User: The target is a DUF1488 domain-containing protein from Sphingobium phenoxybenzoativorans, and the site mixes greasy side chains with acidic and basic ones. How can a nanobody cover the nonpolar parts without burying charges it cannot pair?

Target sequence: MGRIKLTFDWANARAKDGALWIDCHDGSNIVAKISQDTMNAAIKGASSDLIDHERGRRQWLETAIRRRYIATRASGGATKRRPDHVEVLIVGKEDFA

Starting nanobody: QVQLVESGGGLVQAEGSLRLSCLVSGDHLWGFYLGWYRQAPGKQREFVARINSMGQTKYADSVRGRFTISKDNSKKTLYLQMGSLQPEDTAVYYCRLQSLDDYWGQGTQVTVSS

Predicted structure:
């Protein structure tokens, strides 16, 4: 099974309402939300070598977002198209492994 | 836009103390680390200390036990308390925010005379 094709728009990543919001795309528009509280809980287990650099920090976040994406599809939810809504992925500390 | 402004540098005698401050201004930033680096003339910039969003700290071996990093989130200020200063600590000290991008301050000069 190949790697999922979820792409990330880091140029438009933003901090709002105590959370990081990252636009993603899998053929449809998705927004990932990661709260500061989730980040604080997850940092305890992070490799300092990985998150010490900008690219490593992005990869670390992308891995968590991909896990949430996969988990959401695995819970039996069919991909839904809502022309007036963007899917929001709420990333939790469990997604950081 | 994020700006980091250091202050508190100056001339101090050996064995003296200084406290550096770094004011982080701009939109409320989501960040991984705040830290201090330093660069002596003719040398590469080197790590001094950092603190993560949970308050966990790390120090370079050369400053451990003499320097203390701390932050005050309500004042958006990072501190470096420097004690037992030696001439080898003479450098320009830089504040760094490691967020999605890396941000650096302009630096503040610390000069330790014997």
């Amino acid at each position: 099974m190949g790697r999922i094709k979820l792409t990330f728009d880091w140029a438009n990543a933003r901090a709002k309402d105590g959370a990081l919001w990252i636009d993603c795309h899998d053929g449809s528009n998705i927004v990932a939300k990661i709260s500061q509280d989730t980040m604080n809980a997850a940092i305890k287990g992070a490799s300092s070598d990985l998150i010490d650099h900008e690219r490593g920090r992005r990869q670390w976040l992308e891995t968590a977002i991909r896990r949430r994406y996969i988990a959401t599809r695995a819970s039996g939810g069919a991909t839904k198209r809502r022309p007036d809504h963007v899917e929001v992925l709420i990333v939790g500390k469990e997604d950081f492994a | 836009q994020v700006q980091l402004v250091e202050s508190g540098g100056g001339l101090v005698q050996a064995e003296g103390s200084l406290r550096l401050s770094c004011l982080v201004s701009g939109d409320h930033l989501w960040g991984f680390y705040l830290g201090w680096y330093r660069q002596a003339p003719g040398k590469q910039r080197e790590f001094v200390a950092r603190i993560n969003s949970m308050g966990q700290t790390k120090y370079a071996d050369s400053v451990r036990g003499r320097f203390t990093i701390s932050k005050d989130n309500s004042k958006k200020t990072l501190y470096l308390q420097m004690g037992s200063l030696q001439p080898e600590d003479t450098a320009v000290y830089y504040c760094r925010l490691q967020s999605l991008d890396d941000y650096w301050g302009q630096g503040t000069q610390v000069t330790v005379s014997s």

Reply: It has to balance shape and charge across its binding loops, CDR1, CDR2 and CDR3. All structures and outcomes here come from computer prediction, with no assay behind them. Numbering runs sequentially along each chain rather than by an antibody scheme.

User: What does D to S at position 101 of the binder do?

Reply: In CDR3, D101 forms a salt bridge with target R58 but lies near the like-charged target E54. The substitution is predicted to boost binding, and this candidate becomes the current lead. Serine only grazes target E54, R57 and R58, so relief from repulsion probably outweighs the lost bridge.

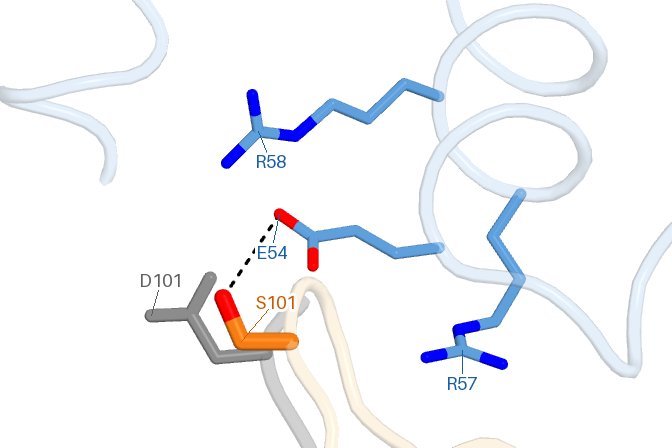
D to S at position 101 beside target E54, R57 and R58, with the old side chain gray, the new one orange and target residues blue. In every panel, a dashed line is a polar contact in that particular model; the text counts only contacts that most of the models share.

User: What about W to F at position 30 with S to R at position 101?

Reply: W30, in CDR1, rests against target A19, L20, M39 and L61 and hydrogen-bonds to the I34 backbone, while S101 makes little contact. The pair ranks better and is carried forward. F30 lies against target L20, S35, Q36 and M39, and R101 reaches target E54, though near the like-charged R58. The smaller ring may fit more comfortably, but either substitution could be responsible.

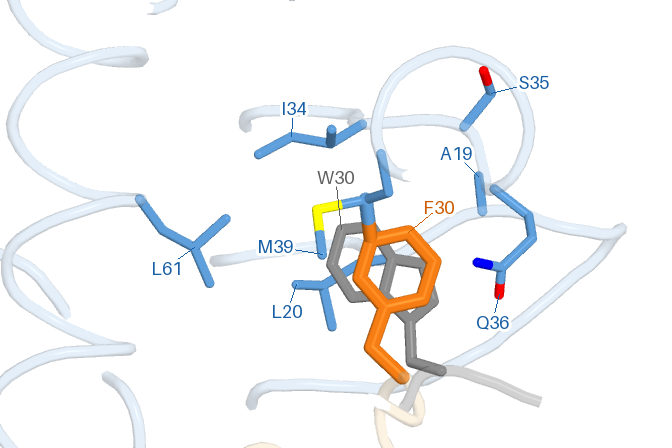
W to F at position 30, with target residues including L20, Q36 and M39.

User: And F to G at position 30 with R to F at position 50?

Reply: F30 covers that patch around target L20 and M39, and R50, in CDR2, brushes target S48 and D52. This candidate ranks far worse, and no reliable bound arrangement emerges. Removing a packing ring and putting a nonpolar one near an acid could both be costly.

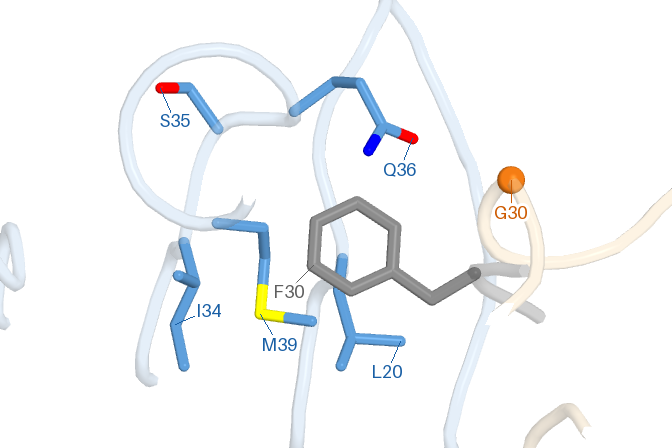
F to G at position 30, with target L20, Q36 and M39.

User: How does L to Y at position 29 fare with R to S at position 96?

Reply: L29 lies along target A13, R14, A15 and L20, while R96, in CDR3, just reaches target D52. Together the substitutions are predicted to diminish binding, so the current lead stays. Y29 meets target A15, A19, L20 and M39, and S96 has no lasting contact. The ring may shift CDR1, or the positive charge near target D52 may be missed.

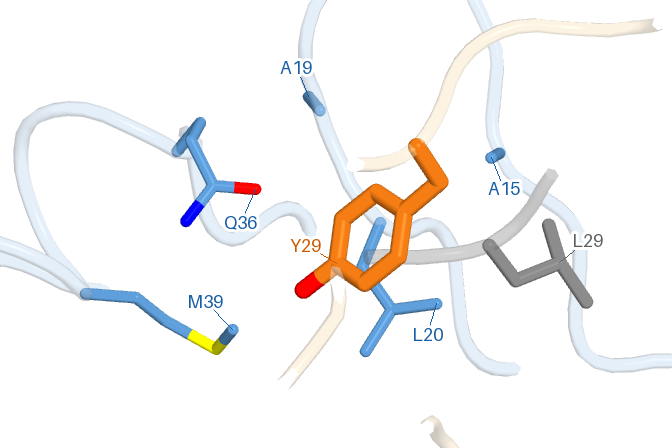
L to Y at position 29, with target A15, A19, L20 and M39.

User: Suppose it is L to I at position 29 with Y to L at position 33?

Reply: L29 has those same neighbors, and Y33, also in CDR1, leans on target I51. The prediction is a destabilized complex, and neither is kept. I29 touches target A19 and L20, and L33 touches target D52. Despite some new contacts elsewhere, binder F30 loses target L20 and M39, and binder F32 loses target I51, suggesting that the loop sits less snugly.

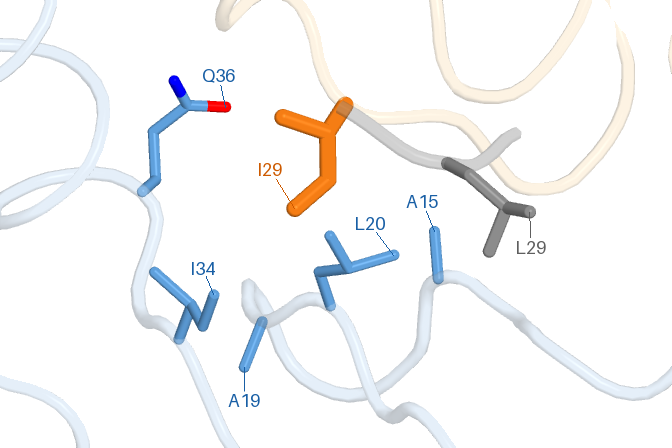
L to I at position 29, with target A15, A19 and L20.

User: What happens with L to R at position 100 and D to L at position 102?

Reply: L100 nestles against target W10 and L20. D102 forms a salt bridge with target R57, though close to target E54. Predicted binding diminishes sharply, and the model cannot place this binder with confidence. Putting charge on a greasy patch and removing an ion pair are both plausible causes.

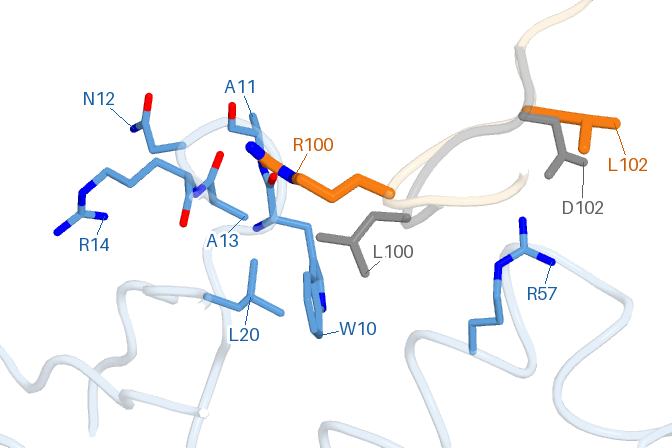
L to R at position 100 and D to L at position 102, with target W10, L20 and R57.

User: And L to R at position 29 alone?

Reply: L29 still runs along target A13 to A15 and L20. The candidate ranks worse and is set aside. Arginine only skims target A15, giving up most of that packing. With the tyrosine and isoleucine candidates, this suggests that leucine's shape suits the spot, although only arginine is tested alone.

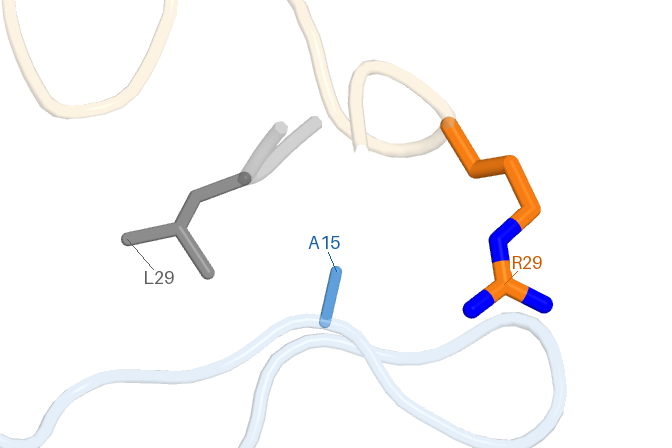
L to R at position 29, with target A15.

User: What of S to G at position 53 with D to K at position 102?

Reply: S53, in CDR2, hydrogen-bonds to target N40, and D102 pairs with target R57. The combination is predicted to destabilize the complex severely, leaving no dependable pose. Glycine lacks the hydroxyl, and lysine would face a like charge. Both candidates that replace D102 fare very poorly, which hints that its bridge matters, but each carries another substitution.

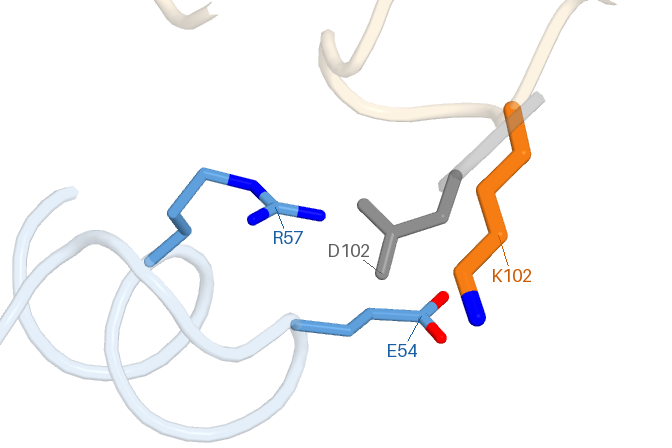
D to K at position 102, with target E54 and R57.

User: How about F to L at position 32 with R to A at position 101?

Reply: F32, in CDR1, sits among target M39, I43, I51, R57, W60 and L61, and R101 lies against target E54. This ranks worse than the current lead. L32 keeps only target M39, I43 and R57, and A101 hardly reaches the target. Leucine probably underfills the hydrophobic pocket, though alanine may contribute.

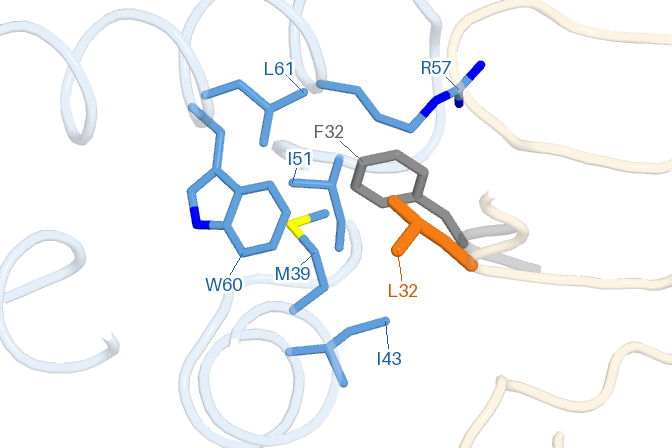
F to L at position 32, with target M39, I43, I51, R57, W60 and L61.

User: What follows from N to M at position 52 with S to H at position 53?

Reply: Binder N52 grazes target I43, and S53 has its hydrogen bond to target N40. Binding is predicted to diminish, so both are dropped. M52 settles on target I43 and H53 on target Q36 and N40, but the hydrogen bond disappears and binder R96 approaches the like-charged target R57. The added bulk apparently does not compensate.

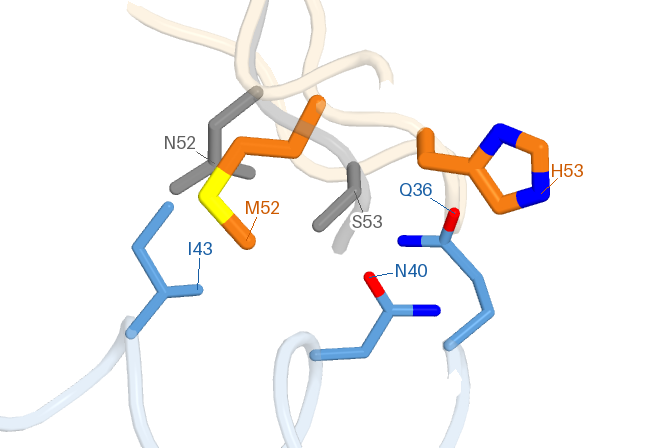
N to M at position 52 and S to H at position 53, with target Q36, N40 and I43.

User: And M to V at position 54 with Q to A at position 98?

Reply: M54, in CDR2, touches target N40. Q98, in CDR3, hydrogen-bonds to the backbone of target D52 and rests on target R57. These substitutions are predicted to stabilize the complex and join the current lead. V54 spans target N40, I43 and K44, while A98 barely meets target R57. Binder R96 takes over the backbone bond, albeit near target R57, and binder R50 bonds to target S48. Broader packing or room for these arginines could explain the gain.

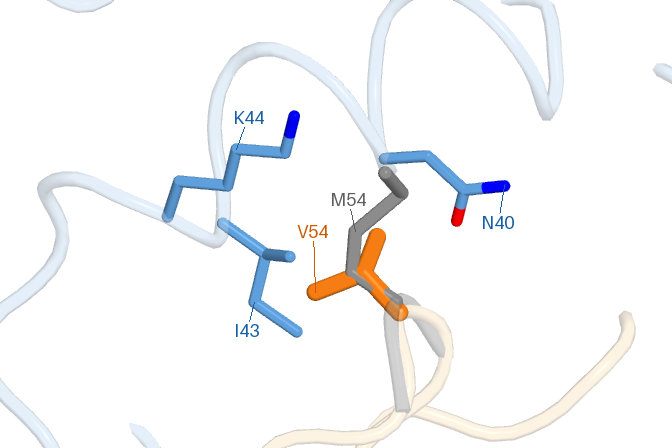
M to V at position 54, with target N40, I43 and K44.

User: What about G to V at position 31 with Y to F at position 33?

Reply: G31 has no consistent target contact, and Y33 now lies against target S48, I51 and D52. The candidate ranks better and becomes the current lead. The V31 backbone hydrogen-bonds to target Q36, and F33 keeps target I51 and D52, although binder L29 leaves target L20. Valine may steady the loop, and phenylalanine may spare a hydroxyl from burial.

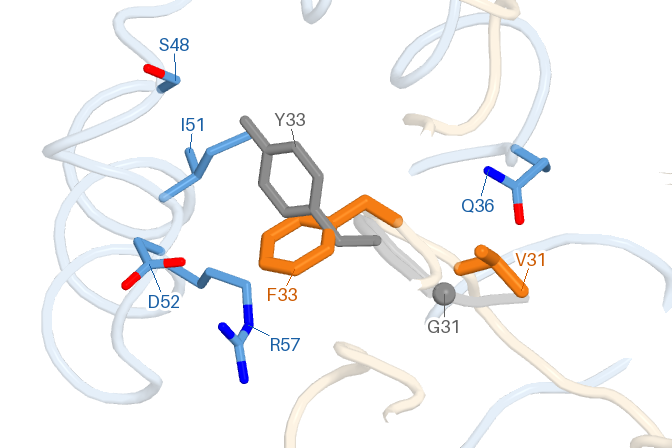
G to V at position 31 and Y to F at position 33, with target Q36, I51 and D52.

User: How does S to D at position 53 do with S to R at position 99?

Reply: S53 bonds to target N40, and S99, in CDR3, bonds through its backbone to target R57. Predicted binding is essentially unchanged, and the current lead stands. Both hydrogen bonds survive, while binder F30 loses target A19 and binder V54 loses target I43. The substitutions could each be neutral, or could cancel.

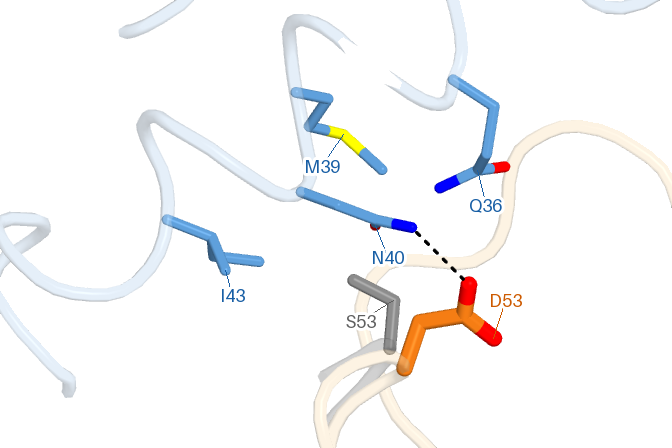
S to D at position 53, with target Q36, N40 and I43.

User: And H to T at position 28?

Reply: H28, in CDR1, lightly brushes target A15, K16 and D17. The two designs rank about level, so histidine stays. Threonine holds no contact, and binder F30 loses target A19. This peripheral position seems to contribute little.

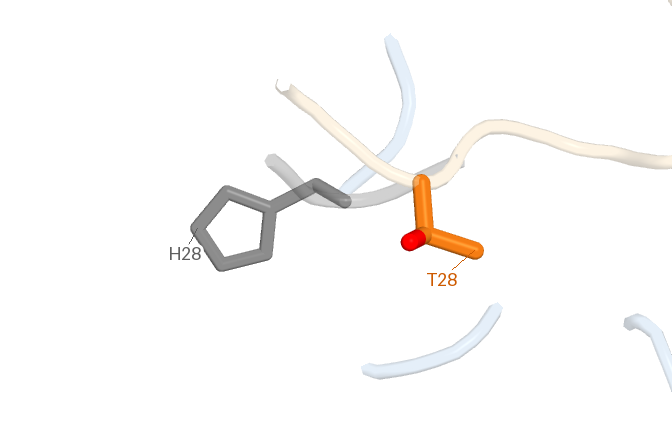
H to T at position 28, with no target residue near enough to be drawn.

User: What about S to L at position 99 with L to I at position 100?

Reply: The S99 backbone bonds to target R57, and L100 covers target W10 and L20. The predicted stability of the complex hardly moves, and neither is adopted. L99 keeps its bond, while I100 preserves the packing and adds a backbone bond to target R57. Binder R50 also gains a salt bridge with target D49, without net benefit. Either branched nonpolar side chain appears acceptable at position 100.

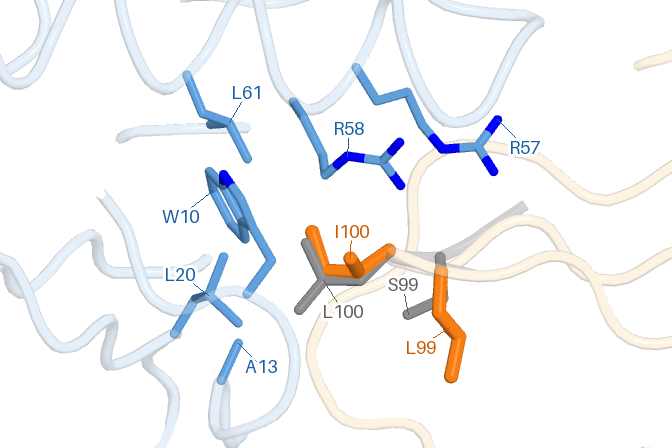
S to L at position 99 and L to I at position 100, with target W10, L20 and R57.

User: What does R to V at position 101 do?

Reply: R101 lies against target E54. The candidate ranks about the same, and arginine is retained. Valine also rests on target E54, while binder F32 loses target M39. A positive charge seems unnecessary here, and avoiding the original acid probably matters more.

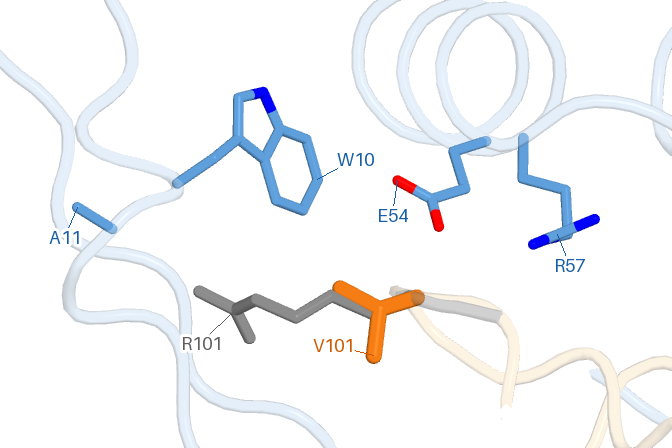
R to V at position 101, with target W10, E54 and R57.

User: And S to R at position 99 by itself?

Reply: S99 contributes its backbone bond to target R57. This substitution is predicted to boost binding and enters the current lead. R99 makes the same bond, so the contacts do not explain the improvement. The result does suggest that aspartate at position 53 offsets this benefit when the two are paired.

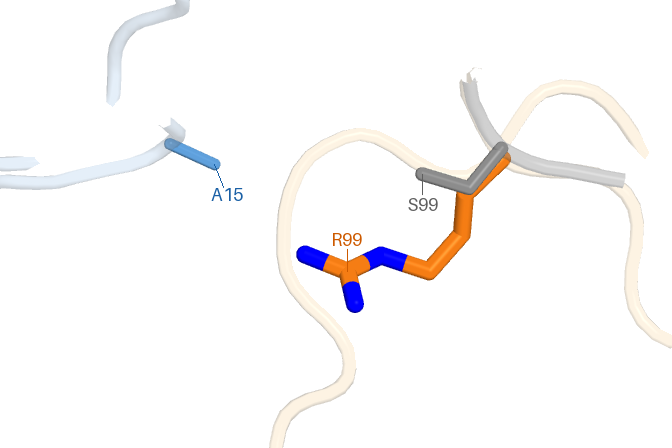
S to R at position 99, with target A15.

User: What about F to Y at position 33?

Reply: F33 rests on target I51 and D52. Restoring tyrosine ranks worse, so phenylalanine remains. Y33 touches only target I51, and binder Q56 loses a hydrogen bond to the backbone of target K44. The hydroxyl is the sole difference, and it may be hard to accommodate without nudging the binder.

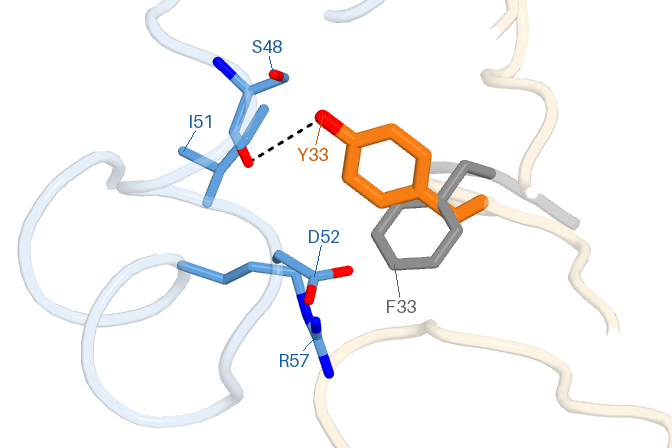
F to Y at position 33, with target S48, I51 and D52.

User: Which design is best overall, and what does this target want?

Reply: The best carries F30, V31, F33, V54, A98, R99 and R101. It ranks far better than the start, with a confidently predicted interface.

Final sequence: QVQLVESGGGLVQAEGSLRLSCLVSGDHLFVFFLGWYRQAPGKQREFVARINSVGQTKYADSVRGRFTISKDNSKKTLYLQMGSLQPEDTAVYYCRLARLRDYWGQGTQVTVSS

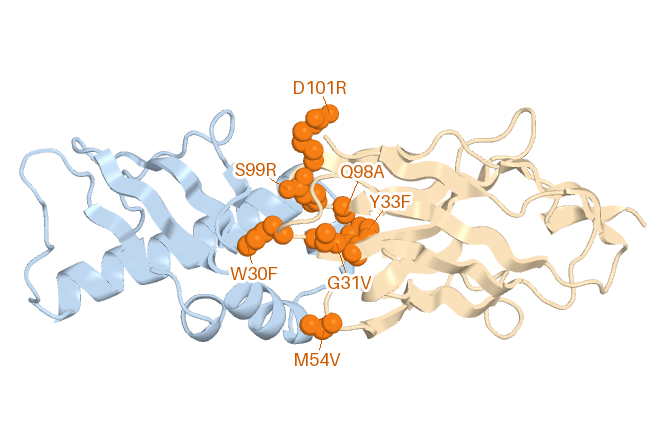
The final complex, with the target pale blue, the binder pale orange and side chains that differ from the start as orange spheres.

The predictions favor a nonpolar center. Binder F32 fills the pocket around target M39, I43, I51 and W60, F30 covers target L20 and M39, and F33, best without a hydroxyl, lies on target I51. Leucine is preferred at binder position 29, leucine or isoleucine suits position 100 against target W10 and L20, and a compact valine at position 54 meets target I43.

Around that center, they favor matched polar partners. Binder S53 bonds to target N40, and binder D102 pairs with target R57. Binder R50 and R96 pair with target D52, and binder K58 with target D49. Arginine at position 99 helps for reasons that remain unclear.

They disfavor an acid at binder position 101, arginine at position 29 and tyrosine at position 33. On the less certain evidence of paired substitutions, they also argue against shrinking the rings at positions 30 and 32, placing a charge at position 100, or giving up the acid at position 102.